# Redesigning a minibinder against deoxyuridine 5'-triphosphate nucleotidohydrolase

The target was a eukaryotic deoxyuridine 5'-triphosphate nucleotidohydrolase.

Target sequence: MADSTPAVPKLTSTSSPPLLIKKLSENATTPTRGSAFAAGYDLYAAKPITIPSRGKALVSTDLSIATPEGTYGRIAPRSGLAAKNFIDTGAGVIDADYRGEVKVLLFNHAESDFEVQKGDRIAQLVLERIYTPEVVEVENLEESVRGAGGFGSTGVNAS

Starting binder: SLSEYFSEDELQFIRQMIDFTRDFIRAFYLGEDNPGEPSPPTPEQFEFFMMVFMREVREFRARQQ

Predicted structure:
């Protein structure tokens, strides 16, 4: 079968622009994938820090990143660190235009302090697609196609 | 192929959870990144793993809209 090697769409999605990283110090470690098919990139601590028992810390990576257009970065936990050391991540979203240092919020659920060392794998970065269209206020929604006024009377809103 | 049954977002999430589970197996049974010798998880360690695992599943489902 002639491969239908998909004609690469004439855009970024399949041969996608790279994940760009900038090391902010010599202590940074380039994010790595554990395999060619891994969903995420390992993030490494750039410097040591103690996460107090039952406490939290922001762990420095000394990286700035640019995620590909149309994506954002999500900081996800490592299960080994979670299960062995009771360390969990706080939710972290890295917008595509964020150029500040990537820091990883870690929570320590154990009864003892946890010592993060330079070079420790502390989380994963997962790139996810998002759709963020411009908001356009209109006077009518779907009045000729999808029906009118099905929803305006429920009144369940936060102001 | 699996793409016949799963969306691209689902495939990515499946890969994430495979990696997540592999990291757990390495931590307890292979020992490469552990400060101690390989050992099976205690019930408390397993419960914490499952709690995080299930949270990832719930958050993924929430993102699916």
């Amino acid at each position: 079968m002639a491969d239908s090697t998909p004609a690469v769409p004439k855009l970024t999605s399949t041969s996608s622009p790279p994940l760009l990283i900038k090391k902010l110090s010599e202590n940074a470690t380039t994010p790595t994938r554990g395999s060619a098919f891994a969903a995420g990139y390992d993030l490494y601590a750039a410097k040591p820090i103690t996460i107090p028992s039952r406490g939290k810390a922001l762990v420095s990576t000394d990286l700035s990143i640019a995620t590909p257009e149309g994506t954002y970065g999500r900081i996800a936990p490592r299960s080994g660190l979670a299960a062995k050391n009771f360390i969990d991540t706080g939710a972290g979203v890295i917008d595509a235009d964020y150029r500040g240092e990537v820091k990883v919020l870690l929570f320590n659920h154990a009864e003892s302090d946890f010592e993060v060392q330079k070079g420790d794998r502390i989380a994963q970065l997962v790139l996810e697609r998002i759709y963020t269209p411009e908001v356009v206020e209109v006077e009518n929604l779907e009045e000729s196609v999808r029906g009118a006024g099905g929803f305006g009377s429920t009144g369940v809103n936060a102001s | 192929s699996l793409s016949e049954y799963f969306s691209e977002d689902e495939l990515q999430f499946i890969r994430q959870m495979i990696d997540f589970t592999r990291d757990f197996i390495r931590a307890f049974y292979l020992g490469e990144d552990n400060p101690g010798e390989p050992s099976p998880p205690t019930p408390e360690q397993f419960e914490f793993f499952m709690m995080v695992f299930m949270r990832e599943v719930r958050e993924f489902r929430a993102r699916q809209q």

Nothing was assayed: all structures and effects on binding are model predictions.

## Step 1: D23T and E56I

The binder's D23 formed a salt bridge with target R78 and hydrogen-bonded to the backbone of S79 and G80. Binder E56 paired with target R74 and lay against P77.

Our model estimated that these replacements greatly diminished binding. It found no reliable pose, plausibly because two carboxylates facing arginines had gone at once. The starting design remained the parent sequence.

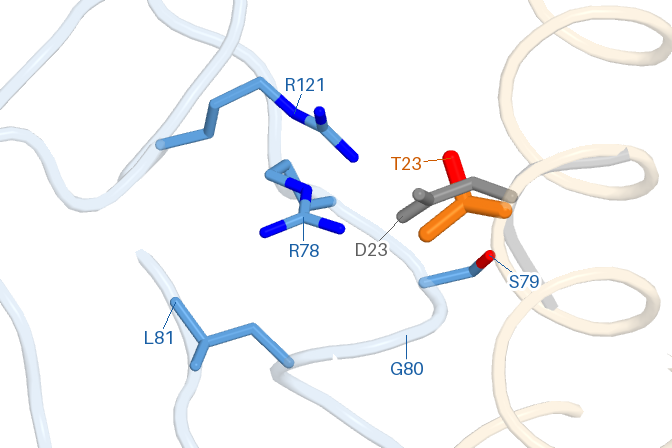
D23T, overlaid on the parent's pose near target R78, S79 and G80, with the old side chain gray, the new one orange and target residues blue. In every panel, a dashed line is a polar contact in that particular model; the discussion ignores those that don't recur across predictions.

## Step 2: F28Q

F28, on the binder's first helix, rested against target A83 and K84.

Carrying F28Q, the binder was predicted to bind better than the parent sequence. Glutamine only grazed those residues, but the nearby binder loop gained hydrogen bonds: D33's backbone to target R78, and N34 to target R78 and N85 as it left K84. The flexible, polar side chain may have let the loop settle. F28Q was carried forward.

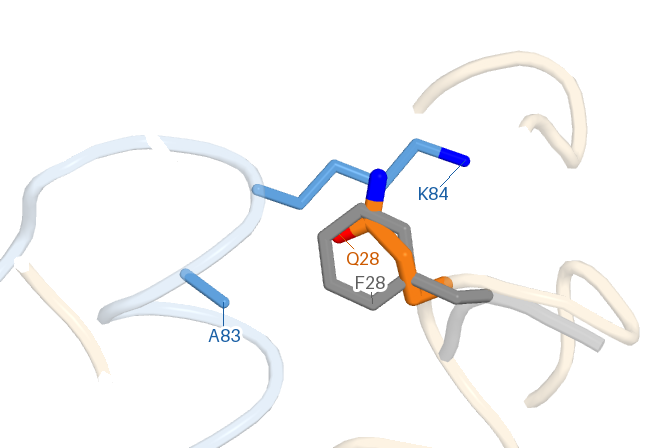
F28Q beside target A83 and K84.

## Step 3: F24N and N34S

Binder F24 touched target A83, and its backbone hydrogen-bonded to S79. Binder N34 touched target G80 and hydrogen-bonded to R78, N85 and the L81 backbone.

According to the structural model, the pair sharply decreased binding. The binder could not be placed confidently, perhaps because asparagine supplied less nonpolar surface and serine was too short for the loop's hydrogen bonds. Neither was kept.

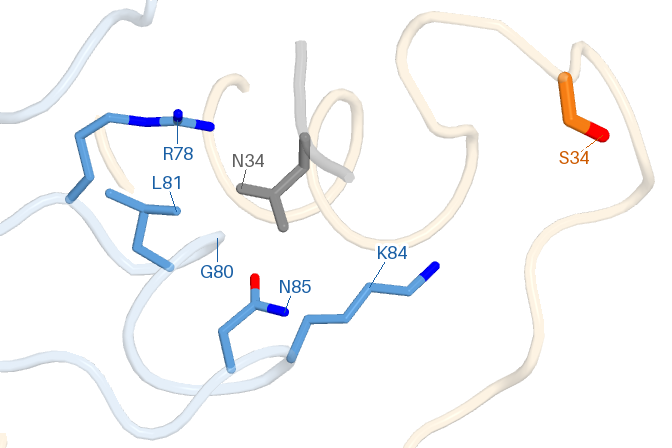
N34S, overlaid on the parent's pose near target R78, L81 and N85.

## Step 4: F24T and E32Q

Binder F24 met target S79 and A83, while E32, in the binder's loop, only brushed target R78.

Our model estimated that these replacements diminished binding, so both were dropped. T24 retained its neighbors and added hydrogen bonds to target S79, Q32 had no lasting contact, and the backbone of binder G36 bonded to target K84. The extra polar contacts may not have repaid the loss of an aromatic ring and a negative charge.

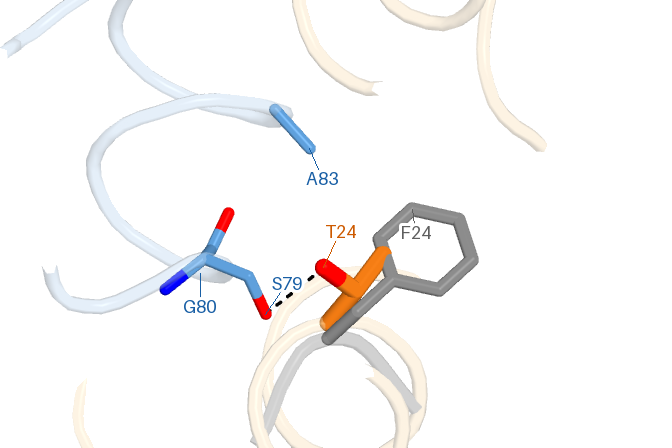
F24T beside target S79, G80 and A83.

## Step 5: A27S and F48L

Binder A27 sat against target G80. F48, on the binder's second helix, contacted target A82, F86, D88 and H109.

With both replacements, the binder was predicted to bind far worse than the parent sequence, which stayed in place. No dependable pose emerged. Leucine may have fitted the patch poorly, or serine's hydroxyl may have been costly to bury against glycine.

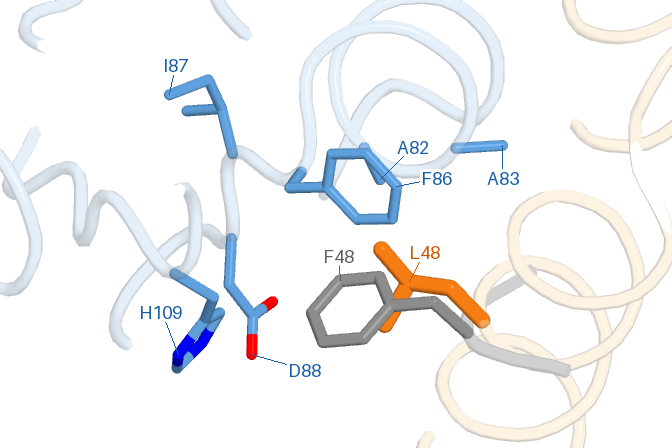
F48L among target A82, F86, D88 and H109.

## Step 6: F48W and F49I

Binder F48 occupied the patch around target F86, and its neighbor F49 lay against target S79 and A83.

According to the structural model, the pair strongly decreased binding and left the pose uncertain. Tryptophan might have crowded the patch, while beta-branched isoleucine lacks phenylalanine's reach. Both were discarded.

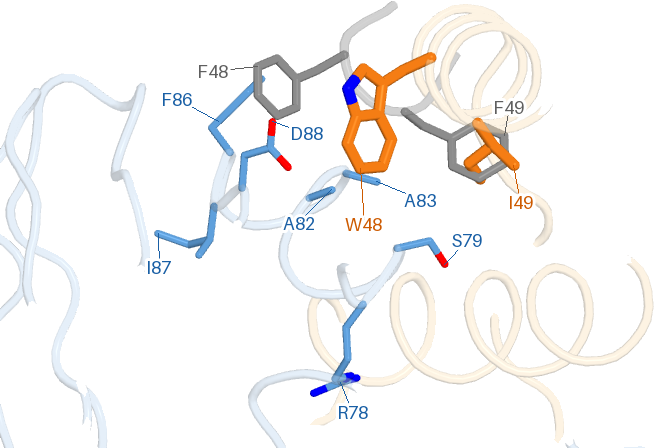
F48W and F49I, overlaid on the parent's pose near target S79, A83 and F86.

## Step 7: Q45M and R63Q

Binder Q45 touched target A83 and F86 and hydrogen-bonded to the K84 backbone. Binder R63 formed a salt bridge with target E128 but also lay against the like-charged R74.

Our model estimated a large loss of binding, with no trustworthy pose. Any relief of repulsion was apparently outweighed, perhaps by giving up the hydrogen bond and salt bridge. The parent sequence stood.

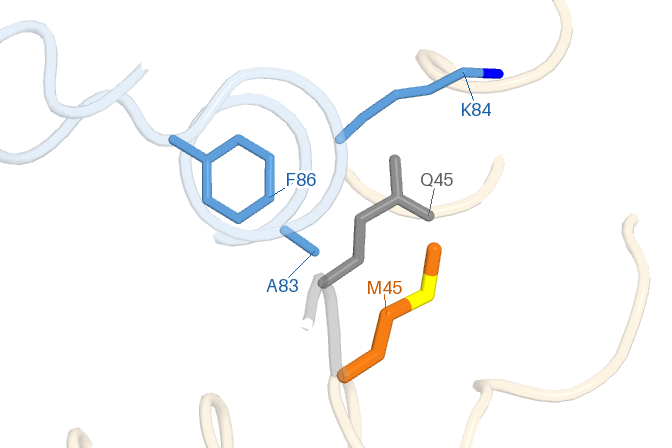
Q45M, overlaid on the parent's pose near target A83, K84 and F86.

## Step 8: D23M and R55F

Binder D23 now paired with both R78 and R121 of the target, besides bonding to the S79 and G80 backbone. Binder R55 paired with target D88.

Carrying these replacements, the binder was expected to bind much more weakly, and its placement was unresolved. Hydrophobic side chains probably left the target's charges without partners on both helices. Neither was adopted.

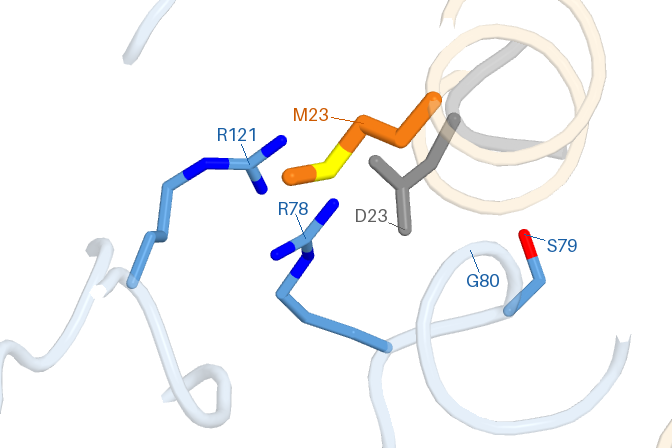
D23M, overlaid on the parent's pose near target R78, S79, G80 and R121.

## Step 9: Q16Y and F48M

Binder Q16 hydrogen-bonded to target R74, while binder F48 covered target A82, F86, D88 and H109.

According to the structural model, the pair increased binding. Y16 settled against target A76 and V126, and M48 against target A83, F86 and D88. Binder F24 gained packing with target S79, and binder G36 and Q45 gained contacts with target K84. Tyrosine plausibly buried a nonpolar strand surface while flexible methionine adapted to its patch, though their contributions were not separated. Both entered the parent sequence.

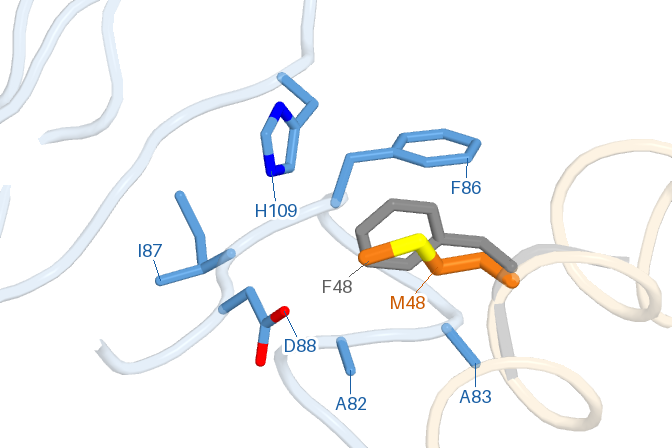
F48M among target A83, F86, D88 and H109.

## Step 10: G31E and R55H

G31, in the binder's loop, made only glancing contact with target K84. Binder R55 was salt-bridged to target D88.

Our model estimated that these replacements severely diminished binding, and it offered no convincing pose. Histidine, shorter and mostly neutral, probably could not sustain the bridge, and losing glycine may have strained the loop. Both were set aside.

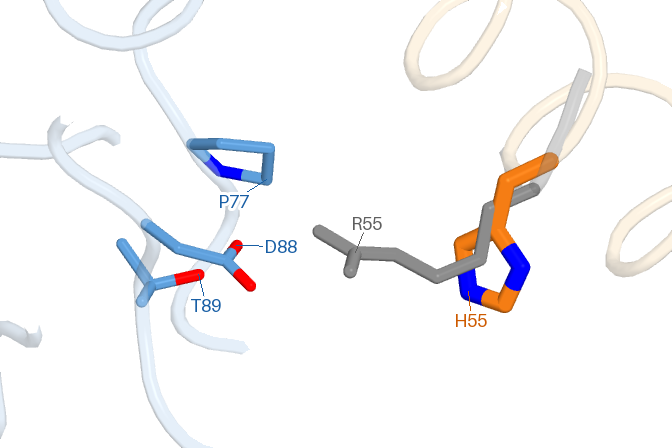
R55H near target P77, D88 and T89.

## Step 11: P35G and E56H

Binder P35 leaned on target F114, and binder E56 engaged target R74 and P77.

With this pair, the binder was predicted to bind far worse than the parent sequence, which was retained. G35 made a backbone hydrogen bond to target K84, while H56 still touched target P77 but lost the salt bridge. Binder A27 and N34 also lost hydrogen bonds. The missing charge pair was a likely cause, although the altered loop could have contributed.

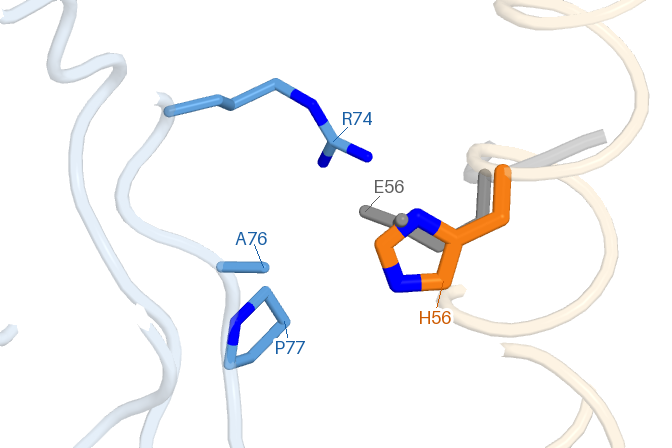
E56H beside target R74, A76 and P77.

## Step 12: N34V and E56W

Binder N34 hydrogen-bonded to target R78, N85 and the G80 backbone, while binder E56 countered the charge of target R74.

According to the structural model, the pair greatly decreased binding. No reliable complex emerged, presumably because valine's side chain cannot hydrogen-bond and tryptophan offers bulk without charge. The parent sequence was unchanged.

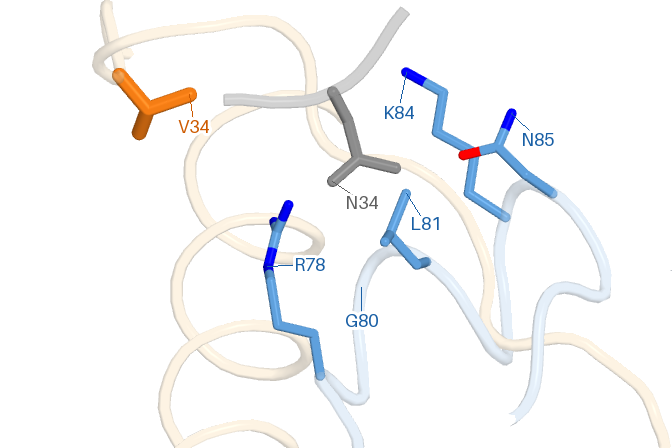
N34V, overlaid on the parent's pose near target R78, G80 and N85.

## Step 13: Q12H and P35G

Binder Q12 hydrogen-bonded to the backbone of target L127, and binder P35 touched target F114.

Our model estimated that these replacements boosted binding, and both were kept. H12 lay against target A39, and G35's backbone again bonded to target K84. Binder N34 gained contacts with target L81 and N85, although binder D19, A27 and N34 each lost a hydrogen bond. Glycine may have let the loop reseat, but neither replacement was tested alone. Its presence here pointed to E56H as the main liability in step 11.

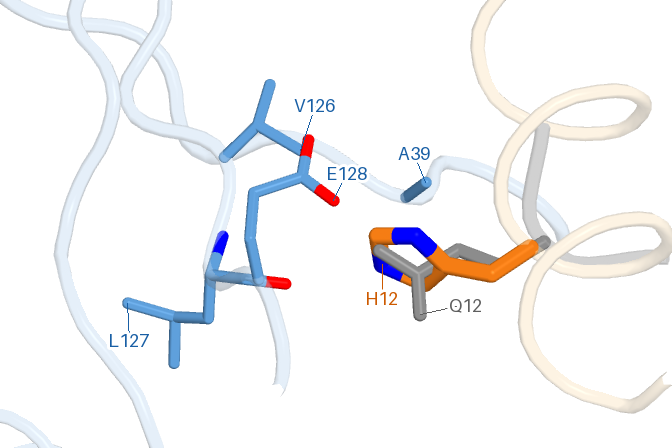
Q12H near target A39, V126 and L127.

## Step 14: Y16Q and Q28F

These replacements restored two starting residues. Binder Y16 had covered target A76 and V126, and binder Q28 had rested on target K84.

Carrying both, the binder was predicted to bind far worse than the parent sequence. Q16 recovered its bond to target R74 and touched V126 but not A76, while F28 met target A83 and K84. Despite some gains elsewhere, binder R15 and F24 lost packing and D33 lost its backbone bond to target R78. That bond had appeared with F28Q, suggesting that position 28 influenced the loop. Y16 and Q28 stayed.

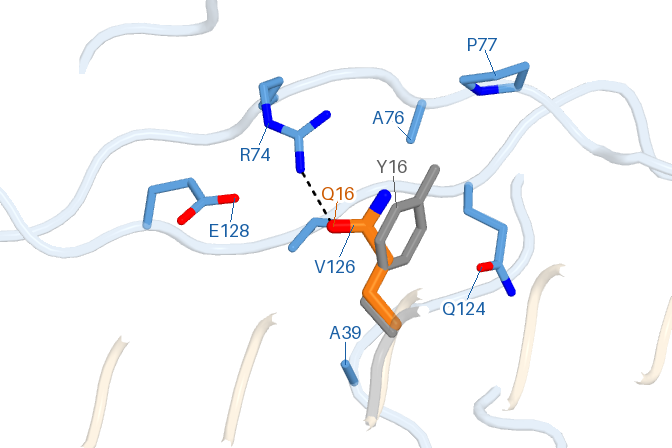
Y16Q near target R74, A76 and V126.

## Step 15: A27N and M48W

Binder A27 abutted target G80, and binder M48 now contacted target A82, F86, D88 and H109.

According to the structural model, the pair sharply decreased binding, so it was dropped. N27 still met target G80, but W48 touched only target F86 and H109. Binder F24 and N34 lost packing as polar contacts shifted. Either larger side chain may have prevented a close fit.

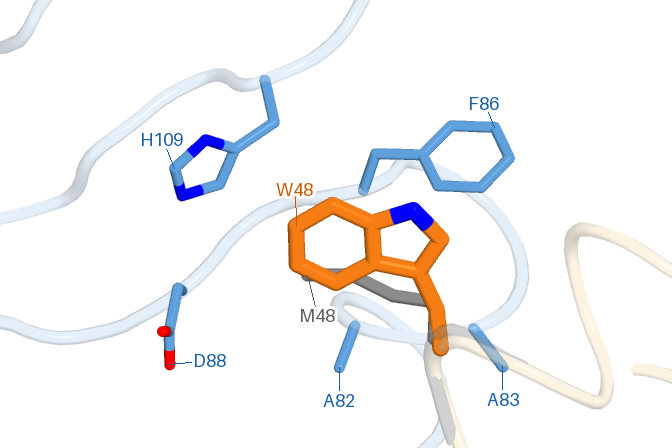
M48W among target A82, F86, D88 and H109.

## Step 16: D23N and E56G

Binder D23 held target R78, R121 and the S79 and G80 backbone, while binder E56 held target R74 and touched P77.

Our model estimated that these replacements drastically diminished binding, leaving no credible pose. Asparagine preserves aspartate's shape, so lost charge was a plausible cause, but glycine also removed a salt bridge and may have loosened the second helix. Neither was kept.

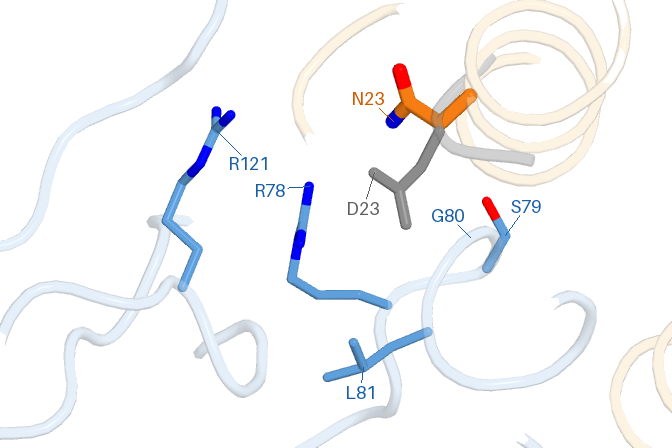
D23N, overlaid on the parent's pose near target R78, S79, G80 and R121.

## Step 17: N34H and G35Y

Binder N34 touched target L81 and hydrogen-bonded to N85 and D120. The backbone of binder G35 bonded to target K84.

With this pair, the binder was expected to bind worse than the parent sequence. Y35 reached target L81, N85, F114 and D120, hydrogen-bonding to N85 and D120, but H34 had no stable contact and binder Q28 came away from target K84. Tyrosine seemed to take over asparagine's site, perhaps at a cost to loop geometry. The pair was discarded.

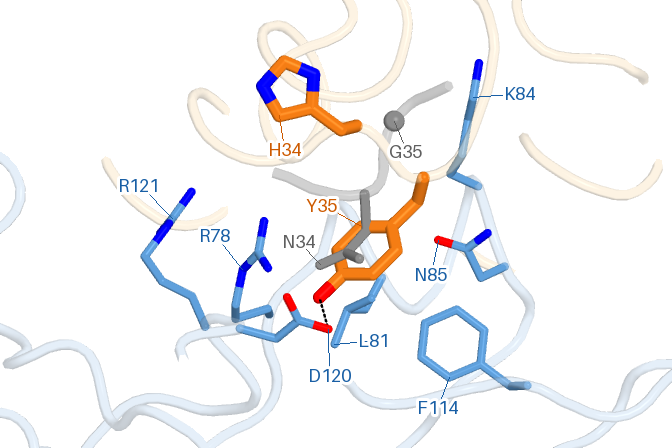
G35Y and N34H near target L81, N85, F114 and D120.

## Step 18: D9E and E56Y

Binder D9 and E56 formed salt bridges with target R129 and R74, respectively.

According to the structural model, the pair greatly decreased binding, and the pose was indeterminate. D9E preserved charge, making E56Y the likelier cause, though a longer side chain at position 9 might also have mattered. The parent sequence was retained.

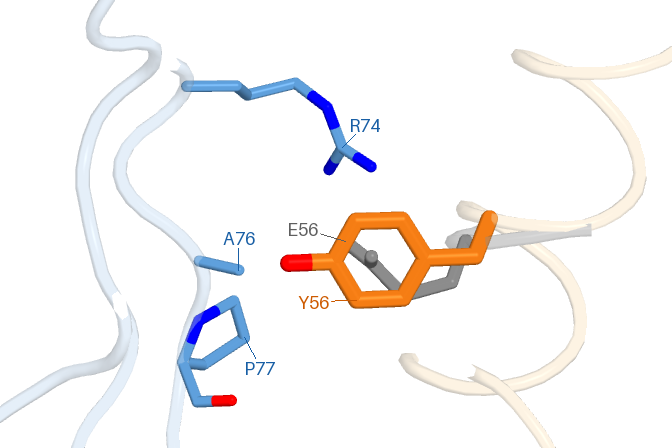
E56Y beside target R74, A76 and P77.

## The resulting design

The best design carried Q12H, Q16Y, F28Q, P35G and F48M. It had a confidently modelled interface and was predicted to bind far better than the starting binder.

Final sequence: SLSEYFSEDELHFIRYMIDFTRDFIRAQYLGEDNGGEPSPPTPEQFEMFMMVFMREVREFRARQQ

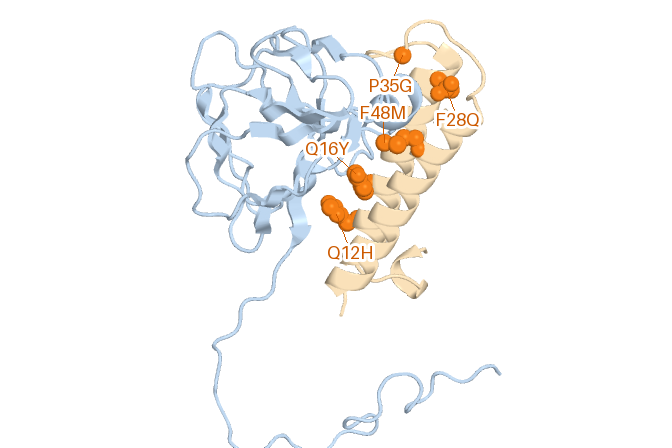
The final complex, with the target pale blue, the binder pale orange and side chains that differ from the start as orange spheres.

## What this target wants from a binder

The predictions favored charge complementarity: binder D23 facing target R78, R121 and the S79 and G80 backbone, binder E56 facing target R74, and binder R55 facing target D88. Every variant that altered one of these three fared far worse, although each carried a second replacement. Binder D9 and R63 added salt bridges to target R129 and E128.

Between the charges, the favored designs laid binder F20, F24, F49 and V52 across target P77, S79 and A83, with small A27 against target G80. Tyrosine at binder position 16, covering target A76 and V126, was favored together with methionine at 48, beside target F86. So was histidine at 12 together with glycine at 35. Glutamine was preferred to phenylalanine at 28, the only replacement tested alone, and the best design retained binder D33 and N34 for the loop's polar contacts.

The predictions argued against neutralizing the central charges, trading F24 for a small polar residue, replacing N34, enlarging A27 or putting tryptophan or leucine at 48, with the caution that all these warnings came from paired replacements.